# Mutational analysis of a minibinder against a head-tail adaptor protein

The target was the head-tail adaptor protein from Methylocystaceae.

Target sequence: MQAGRMRYLVTIRRREVIPGDPGGVPRGDYADAFTTRAAFAQLSAMKAAEAGLVEDQAHGQLTVYDCAQNRTITAADRISFAGADWSIESVQLPDKLRRWIKIDVARKIGG

Starting binder sequence: SARLRELRDRLWEAFQELENEVDEENPSPENERLLDELEEALLNVESYREAAEIAKEFVSPIAEELVEILLEYAKEEEAQ

Here is the predicted structure of the unmutated complex.
């Protein structure tokens, strides 16, 4: 299969913007924004080490459909997936057919 | 173009909803393969009506649900 099936349901978590926050106080807590289907490929520890990535983090790539909702995803968001909370390292669009958005994600393994 | 961008947006939103429905009501390896094949067949469509014609060729109740949605979108666009 050239395009893997989008078999996972992931939750995009997003901070609310609260105007007037005191300096140094977080703008707000992360809350569930929406869910979307995604494909996931985890980078092996060996490939992560070859890429110079820190070994105390798991790295992977999520693929979601390119639609208006999913285009709102930015590196400021987080993704809840497979019982874990993932940070977004980058958001990329495939350039040719604009079918999918690729999202590079990471989480801490031990802490 | 803006029209093709909107078409692709609505197409993939509709397709994702169909995938959700199949997972909830009718999961099977056969249905998963059908959805994978349908996704691939729709990659380069340039109109809702073209997409509906392609989906109709699958001759499947699952694909027919998408056909109905796509024809409605085609009618909306043509009424503008």
């Amino acid at each position: 299969m050239q395009a893997g099936r989008m078999r996972y349901l992931v939750t995009i978590r997003r901070r609310e913007v609260i105007p007037g926050d005191p300096g140094g106080v977080p703008r707000g807590d992360y809350a569930d924004a929406f869910t979307t289907r995604a494909a996931f490929a985890q980078l092996s520890a060996m490939k992560a080490a070859e890429a110079g990535l820190v070994e105390d983090q798991a790295h992977g790539q999520l693929t979601v459909y390119d639609c208006a909702q999913n285009r709102t995803i930015t590196a400021a968001d987080r993704i809840s997936f497979a019982g874990a909370d993932w940070s977004i390292e980058s958001v990329q669009l495939p350039d040719k057919l604009r079918r999918w958005i690729k999202i590079d994600v990471a989480r801490k393994i031990g802490g | 173009s803006a029209r093709l961008r909107e078409l692709r947006d609505r197409l993939w939103e509709a397709f994702q909803e169909l995938e959700n429905e199949v997972d909830e009501e009718n999961p099977s390896p056969e249905n998963e393969r059908l959805l994978d094949e349908l996704e691939e067949a729709l990659l380069n469509v340039e109109s809702y009506r073209e997409a509906a014609e392609i989906a109709k060729e699958f001759v499947s109740p699952i694909a027919e649900e998408l056909v109905e949605i796509l024809l409605e979108y085609a009618k909306e666009e043509e009424a503008q």

Every structure and binding outcome here came from computation rather than experiment.

## 1. N44I

N44I replaced a loop asparagine in the starting binder, which had no reliable pose and thus no assignable contacts. The predicted result was poorer binding, and the starting design remained the baseline. The mutant could not be placed on the target either, leaving the decline unexplained.

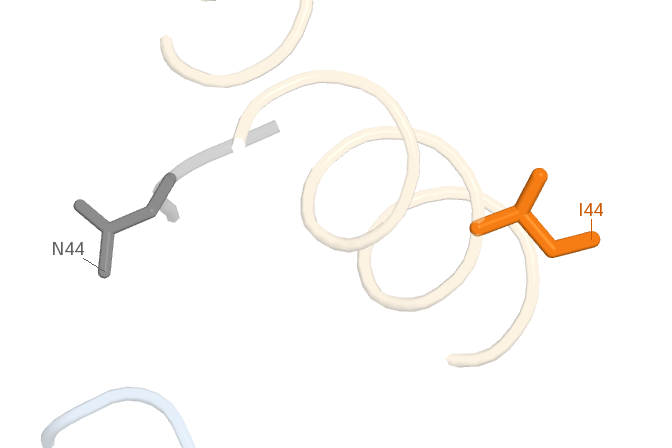
Close-up of N44I, with the old side chain gray and the new one orange; target residues, blue in close-ups, are too distant to be drawn here. The close-ups each come from a single predicted structure, whose polar contacts are dashed; a bond that most other predictions lack is treated as absent in the text.

## 2. L43F

L43F replaced a helix 2 leucine whose contacts were likewise undefined. Against the baseline, predicted binding was stronger, and L43F was carried forward. The binder now had a defined pose, with F43 resting against target Y65, R99 and W100 and making a backbone hydrogen bond to R99. The broad ring probably suited these aromatic side chains and the arginine.

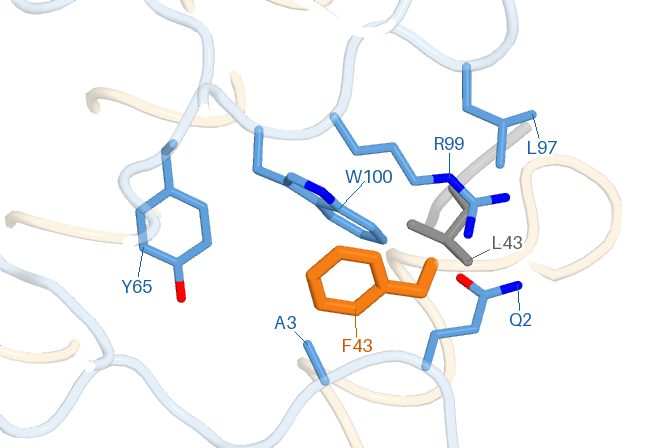
L43F with target Y65, L97, R99 and W100.

## 3. L35Y

L35Y altered a helix 2 leucine that lay against target R5. The change appeared to hurt predicted binding severely and was discarded. No reliable pose remained, possibly because the larger, more polar tyrosine did not fit the space that leucine had occupied.

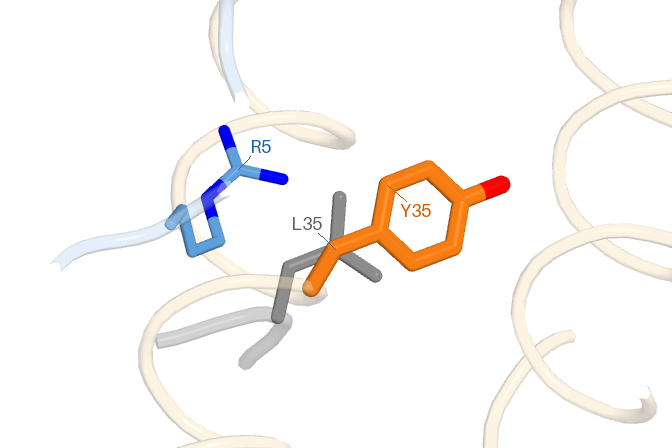
L35Y with target R5.

## 4. R5F+F15R+N44D

R5F+F15R+N44D changed three binder residues: R5 sat near the like-charged target R98, F15 contacted target Y65, and N44 grazed target R99. In silico, affinity declined sharply relative to the baseline, and none of the mutations was kept. The mutant had no dependable pose. Placing a positive charge at position 15, facing an arginine-rich surface, was a plausible cause, but the mutations were not separated.

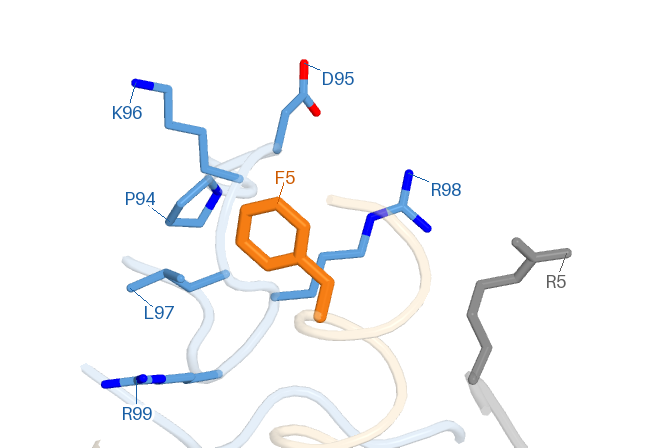
R5F with target K96, L97, R98 and R99.

## 5. W12L+E19M+E32W

W12L+E19M+E32W spanned two helices. In helix 1, W12 contacted target Y65 and R99, while E19 formed salt bridges with target R5 and R37 and a hydrogen bond to Y65. In helix 2, E32 paired with target R5 and R7. When the mutations were introduced, predicted binding improved greatly, and all three joined the baseline.

The pose shifted, placing L12 against target Y65, M19 against target M6, R37 and Y65, and W32 against target R7. Binder D9, E39 and E40 gained contacts with target A68, Y65 and R99, respectively, while binder R8, F15 and D36 lost theirs with target R98, Y65 and R7. Nonpolar packing may have served better than exposed salt bridges, although no single mutation could be credited from this mutant.

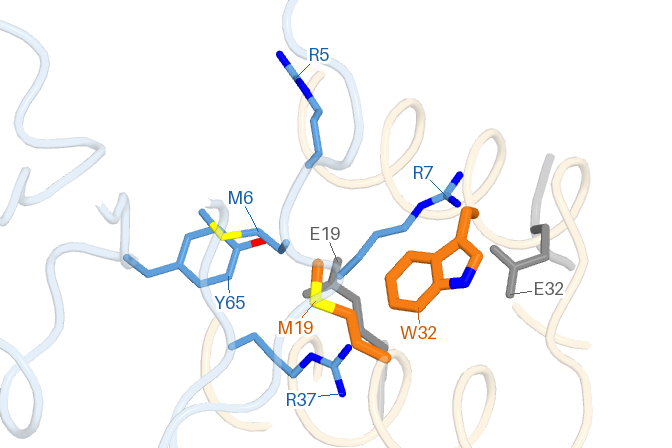
E19M+E32W with target R5, M6, R7, R37 and Y65.

## 6. M19E+W32E+F43L

M19E+W32E+F43L restored three starting residues, removing M19 from target M6, R37 and Y65, W32 from target R7, and F43 from target R99. This amounted to a major downgrade in predicted binding, and the baseline stood. The mutant, which differed from the start only by W12L, could not be docked reliably. L12 alone was therefore apparently insufficient to hold the interface together.

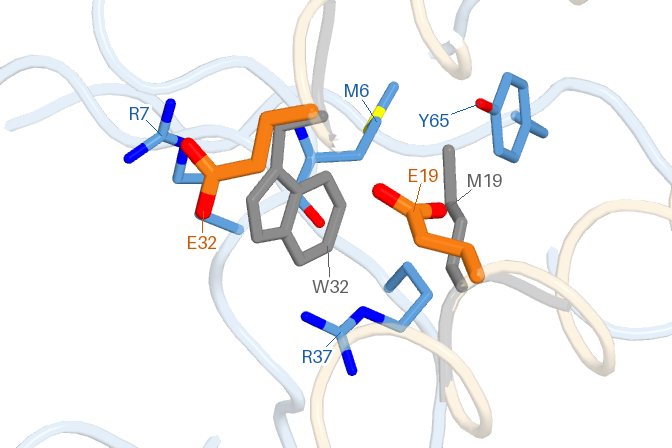
M19E+W32E with target M6, R7, R37 and Y65.

## 7. R8Y

R8Y replaced a helix 1 arginine that only brushed target R98. On balance, predicted binding was essentially unaffected, and R8 was retained. Y8 found no consistent partner on the target, suggesting that this position contributed little to the interface.

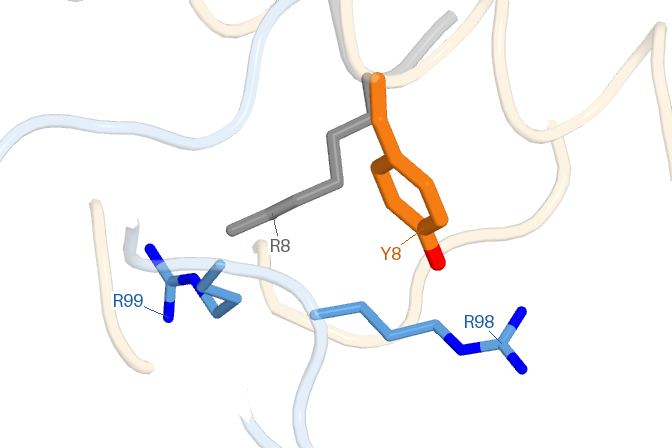
R8Y with target R98 and R99.

## 8. E13Y

E13Y changed a helix 1 glutamate that had no persistent target contact. Compared with the baseline, modelled binding was stronger, and the mutation was adopted. Y13 lay against target C67 and Q69 and hydrogen-bonded to the Q69 backbone. Tyrosine, offering both a ring and a hydroxyl, probably extended the interface onto this patch.

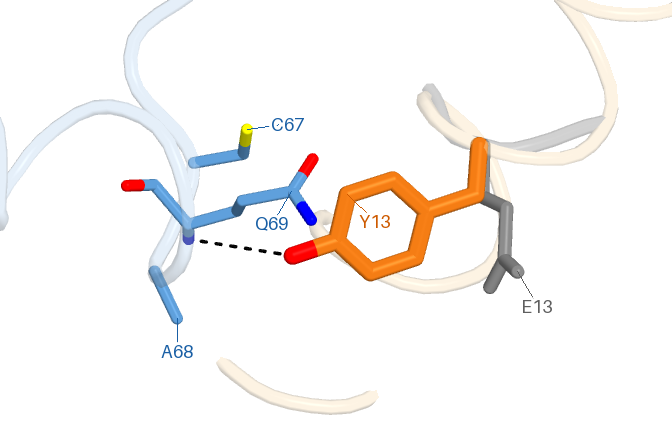
E13Y with target C67, A68 and Q69.

## 9. E39G

E39G removed a helix 2 side chain that hydrogen-bonded to target Y65 and the A3 backbone and also leaned on Y65. The change seemed to damage predicted binding heavily and was rejected. G39 made only glancing contact with target M1, and binder M19 lost its packing against target M6. The missing interactions were the likely cause, perhaps compounded by glycine's tendency to destabilize helices.

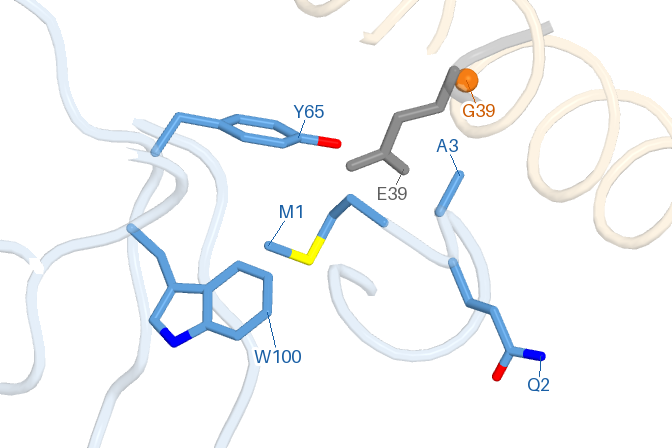
E39G with target M1, A3, Y65 and W100.

## 10. W32D

W32D replaced the helix 2 tryptophan that covered target A3, G4 and R7. Computed affinity fell far below that of the baseline, so W32 stayed. D32 retained only the G4 contact; binder D36 gained packing against target A3, while binder D23 lost packing against target R37. A negative charge near an arginine apparently could not make up for the broad indole surface.

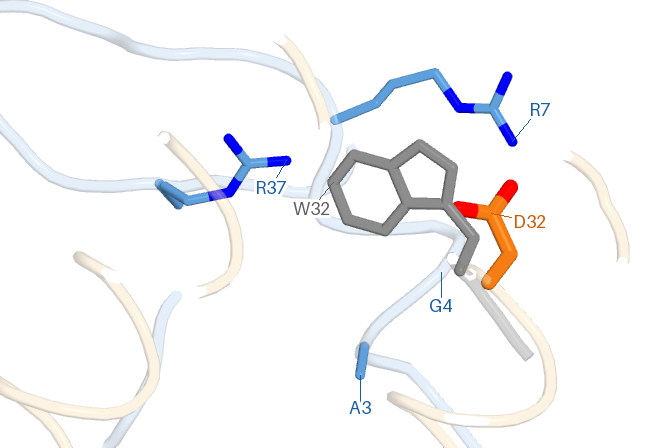
W32D with target A3, G4, R7 and R37.

## 11. F43P

F43P put proline in place of the helix 2 ring that rested on target R99. With this mutation in the baseline, predicted binding declined steeply, and F43 was retained. P43 scarcely reached R99, and binder D9 lost packing against target A68, although binder E39 gained some against target A3. Proline probably supplied too little surface and may also have distorted the end of the helix.

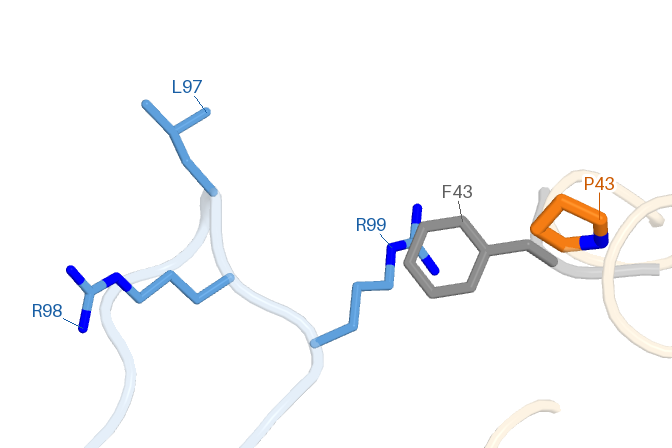
F43P with target L97, R98 and R99.

## 12. D36Y

D36Y replaced a helix 2 aspartate that contacted target Q2 and hydrogen-bonded to the backbone of A3 and G4. It represented a large downgrade in predicted binding and was dropped. No trustworthy pose was obtained. A short carboxylate is well suited to backbone amides at the start of a helix, an arrangement that bulky tyrosine probably could not reproduce.

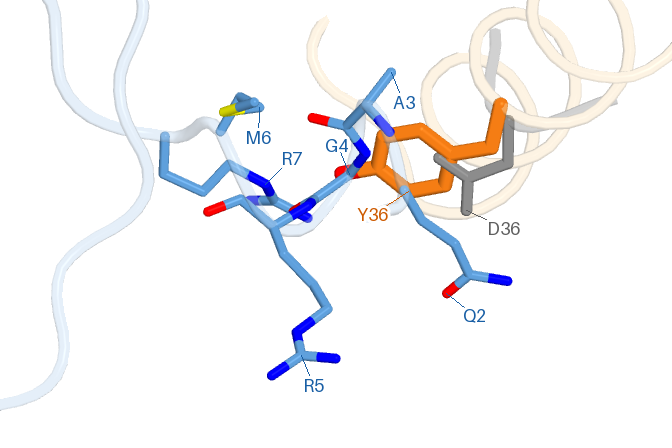
D36Y with target Q2, A3, G4 and R7.

## 13. L11I

L11I changed a helix 1 leucine that made no stable contact with the target. The overall prediction was improved binding, and L11I entered the baseline. I11 had no regular target partner either, and binder D9 lost its packing against target A68. The contacts did not explain the gain, though an indirect effect on the binder's own packing was possible.

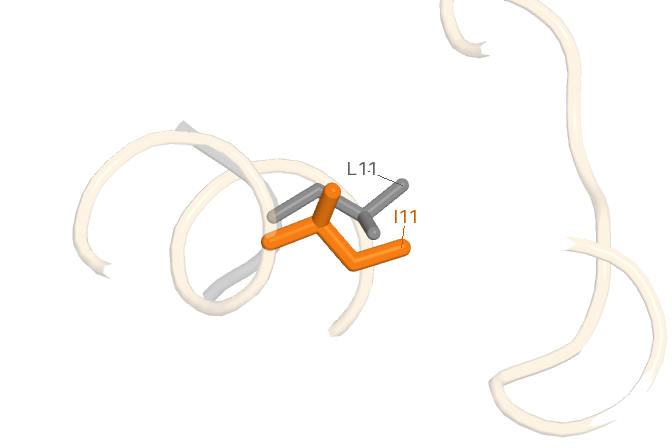
L11I, with no target residue near enough to be drawn.

## 14. W32E

W32E returned glutamate to the position where tryptophan lay across target A3, G4 and R7. Relative to the baseline, predicted binding was far weaker, and W32 was preserved. The mutant lacked a well-defined pose. Together with W32D, this single substitution suggested that position 32 depended on a large packing surface more than on charge complementarity.

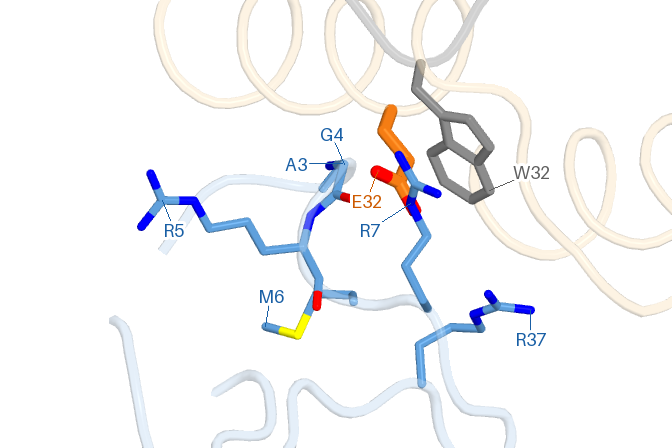
W32E with target A3, G4, R5 and R7.

## 15. E39Q

E39Q neutralized the glutamate that formed a salt bridge with target R99, lay against Y65, and hydrogen-bonded to Y65 and the A3 backbone. The change seemed to do little to predicted binding and was not adopted. Q39 lost the salt bridge but kept the other interactions, adding a hydrogen bond to the target M1 backbone and packing against A3 and W100. Binder F43 also gained contacts with target Y65 and W100. Read alongside E39G, this implied that reach and hydrogen bonding mattered more here than charge.

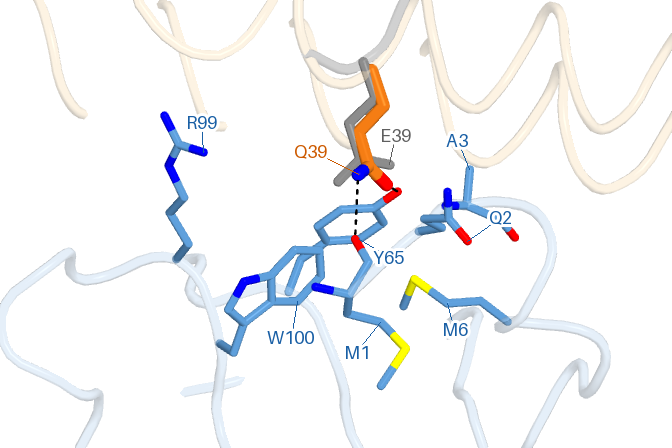
E39Q with target M1, A3, Y65, R99 and W100.

## 16. N20E

N20E replaced a helix 1 asparagine that touched target L9 and hydrogen-bonded to target R37. In silico, affinity dropped far below the baseline, and N20 was kept. E20 still touched L9 and formed a salt bridge with R37, but binder Q16 lost its packing against that arginine. The longer, charged side chain may have disturbed the arrangement around R37, which already paired with binder D23.

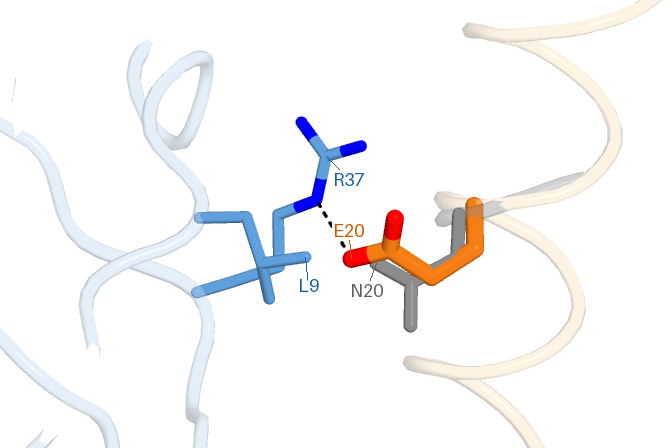
N20E with target L9 and R37.

## 17. F43I

F43I exchanged the ring lying against target R99 for a branched aliphatic side chain. When it was introduced, predicted binding held steady, and the baseline kept F43. I43 also rested on R99, and binder R5 no longer sat close to target R71. An aromatic ring thus appeared dispensable in this pose. Hydrophobicity alone did not explain why leucine had fared worse than phenylalanine, though that comparison involved a different sequence background.

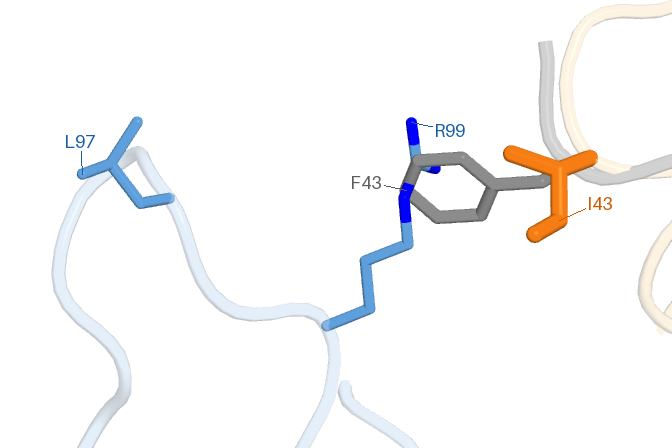
F43I with target L97 and R99.

## 18. L12I+W32D+L35V

L12I+W32D+L35V altered binder L12, which contacted target Y65; W32, which covered target A3, G4 and R7; and L35, which just reached target A3. The combination was a severe downgrade in predicted binding and was not retained. It yielded no reliable pose. W32D had been very damaging alone and could account for the decline, leaving the effects of the two conservative mutations unresolved.

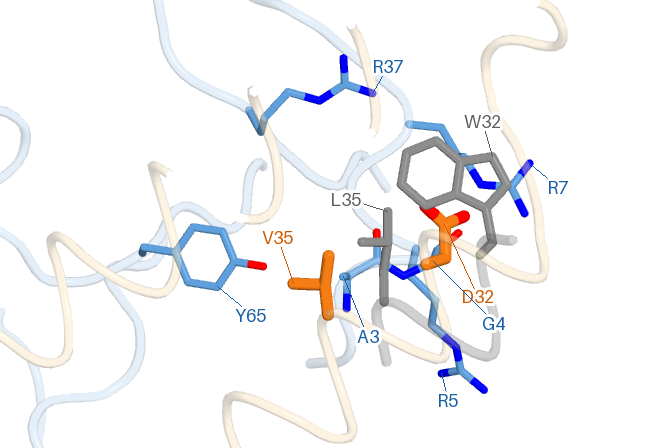
W32D+L35V with target A3, G4, R7 and Y65.

## 19. L12R+D36E+E39Q

L12R+D36E+E39Q changed binder L12, beside target Y65; D36, which engaged target Q2, A3 and G4; and E39, which linked target A3, Y65 and R99. The net prediction was much poorer binding, and the baseline was unchanged. The mutant could not be positioned with confidence. Because E39Q alone had been neutral, the likelier causes were the positive charge at position 12, the longer acid at position 36, or both.

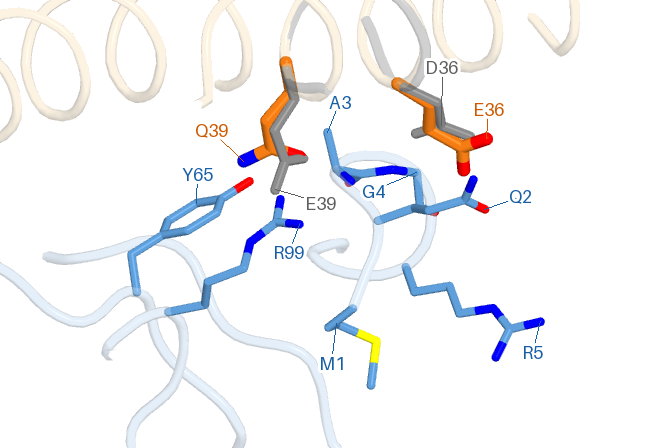
D36E+E39Q with target Q2, A3, G4, Y65 and R99.

## Final design and target preferences

The best design carried L11I+W12L+E13Y+E19M+E32W+L43F. It was predicted to bind far better than the start, with a confidently modelled interface.

Final binder sequence: SARLRELRDRILYAFQELMNEVDEENPSPENWRLLDELEEALFNVESYREAAEIAKEFVSPIAEELVEILLEYAKEEEAQ

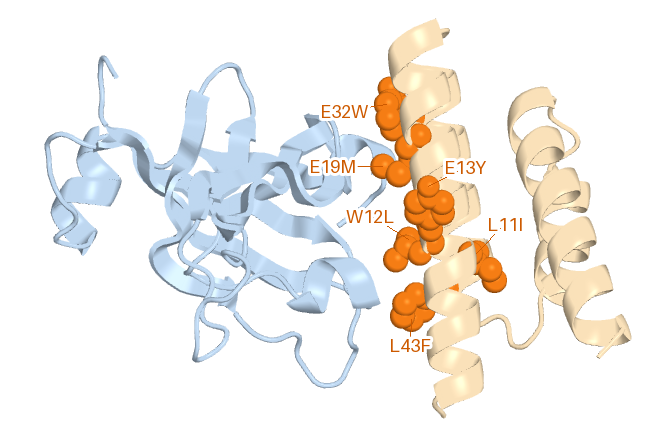
The whole final complex, with the target pale blue, the binder pale orange and the side chains that differ from the start as orange spheres.

The predictions favored two binder helices covering the target's N-terminal segment, R37, Y65 and R99. Nonpolar packing came from tryptophan at binder position 32, against target A3, G4 and R7, and from phenylalanine or isoleucine at 43, against target R99. Binder L12 and M19 both contacted target Y65, although neither was tested alone. Tyrosine at 13 and isoleucine at 11 were also favored, but neither showed a consistent target contact in the final model.

Among the binder's polar positions, the predictions favored aspartate at 36 for the target A3 and G4 backbone, glutamate or glutamine at 39 for target A3 and Y65, and asparagine at 20, which joined binder Q16 and D23 around target R37. Binder D9 and E40, never varied, added salt bridges to target R71 and R99, respectively.

The predictions disfavored acids at binder positions 20 and 32, tyrosine at 35 or 36, glycine at 39 and proline at 43. Arginine at 12 or 15 was suspect only from combined mutants. Although this target surface was rich in arginine, the predictions favored close packing and well-placed hydrogen bonds over simply adding negative charge.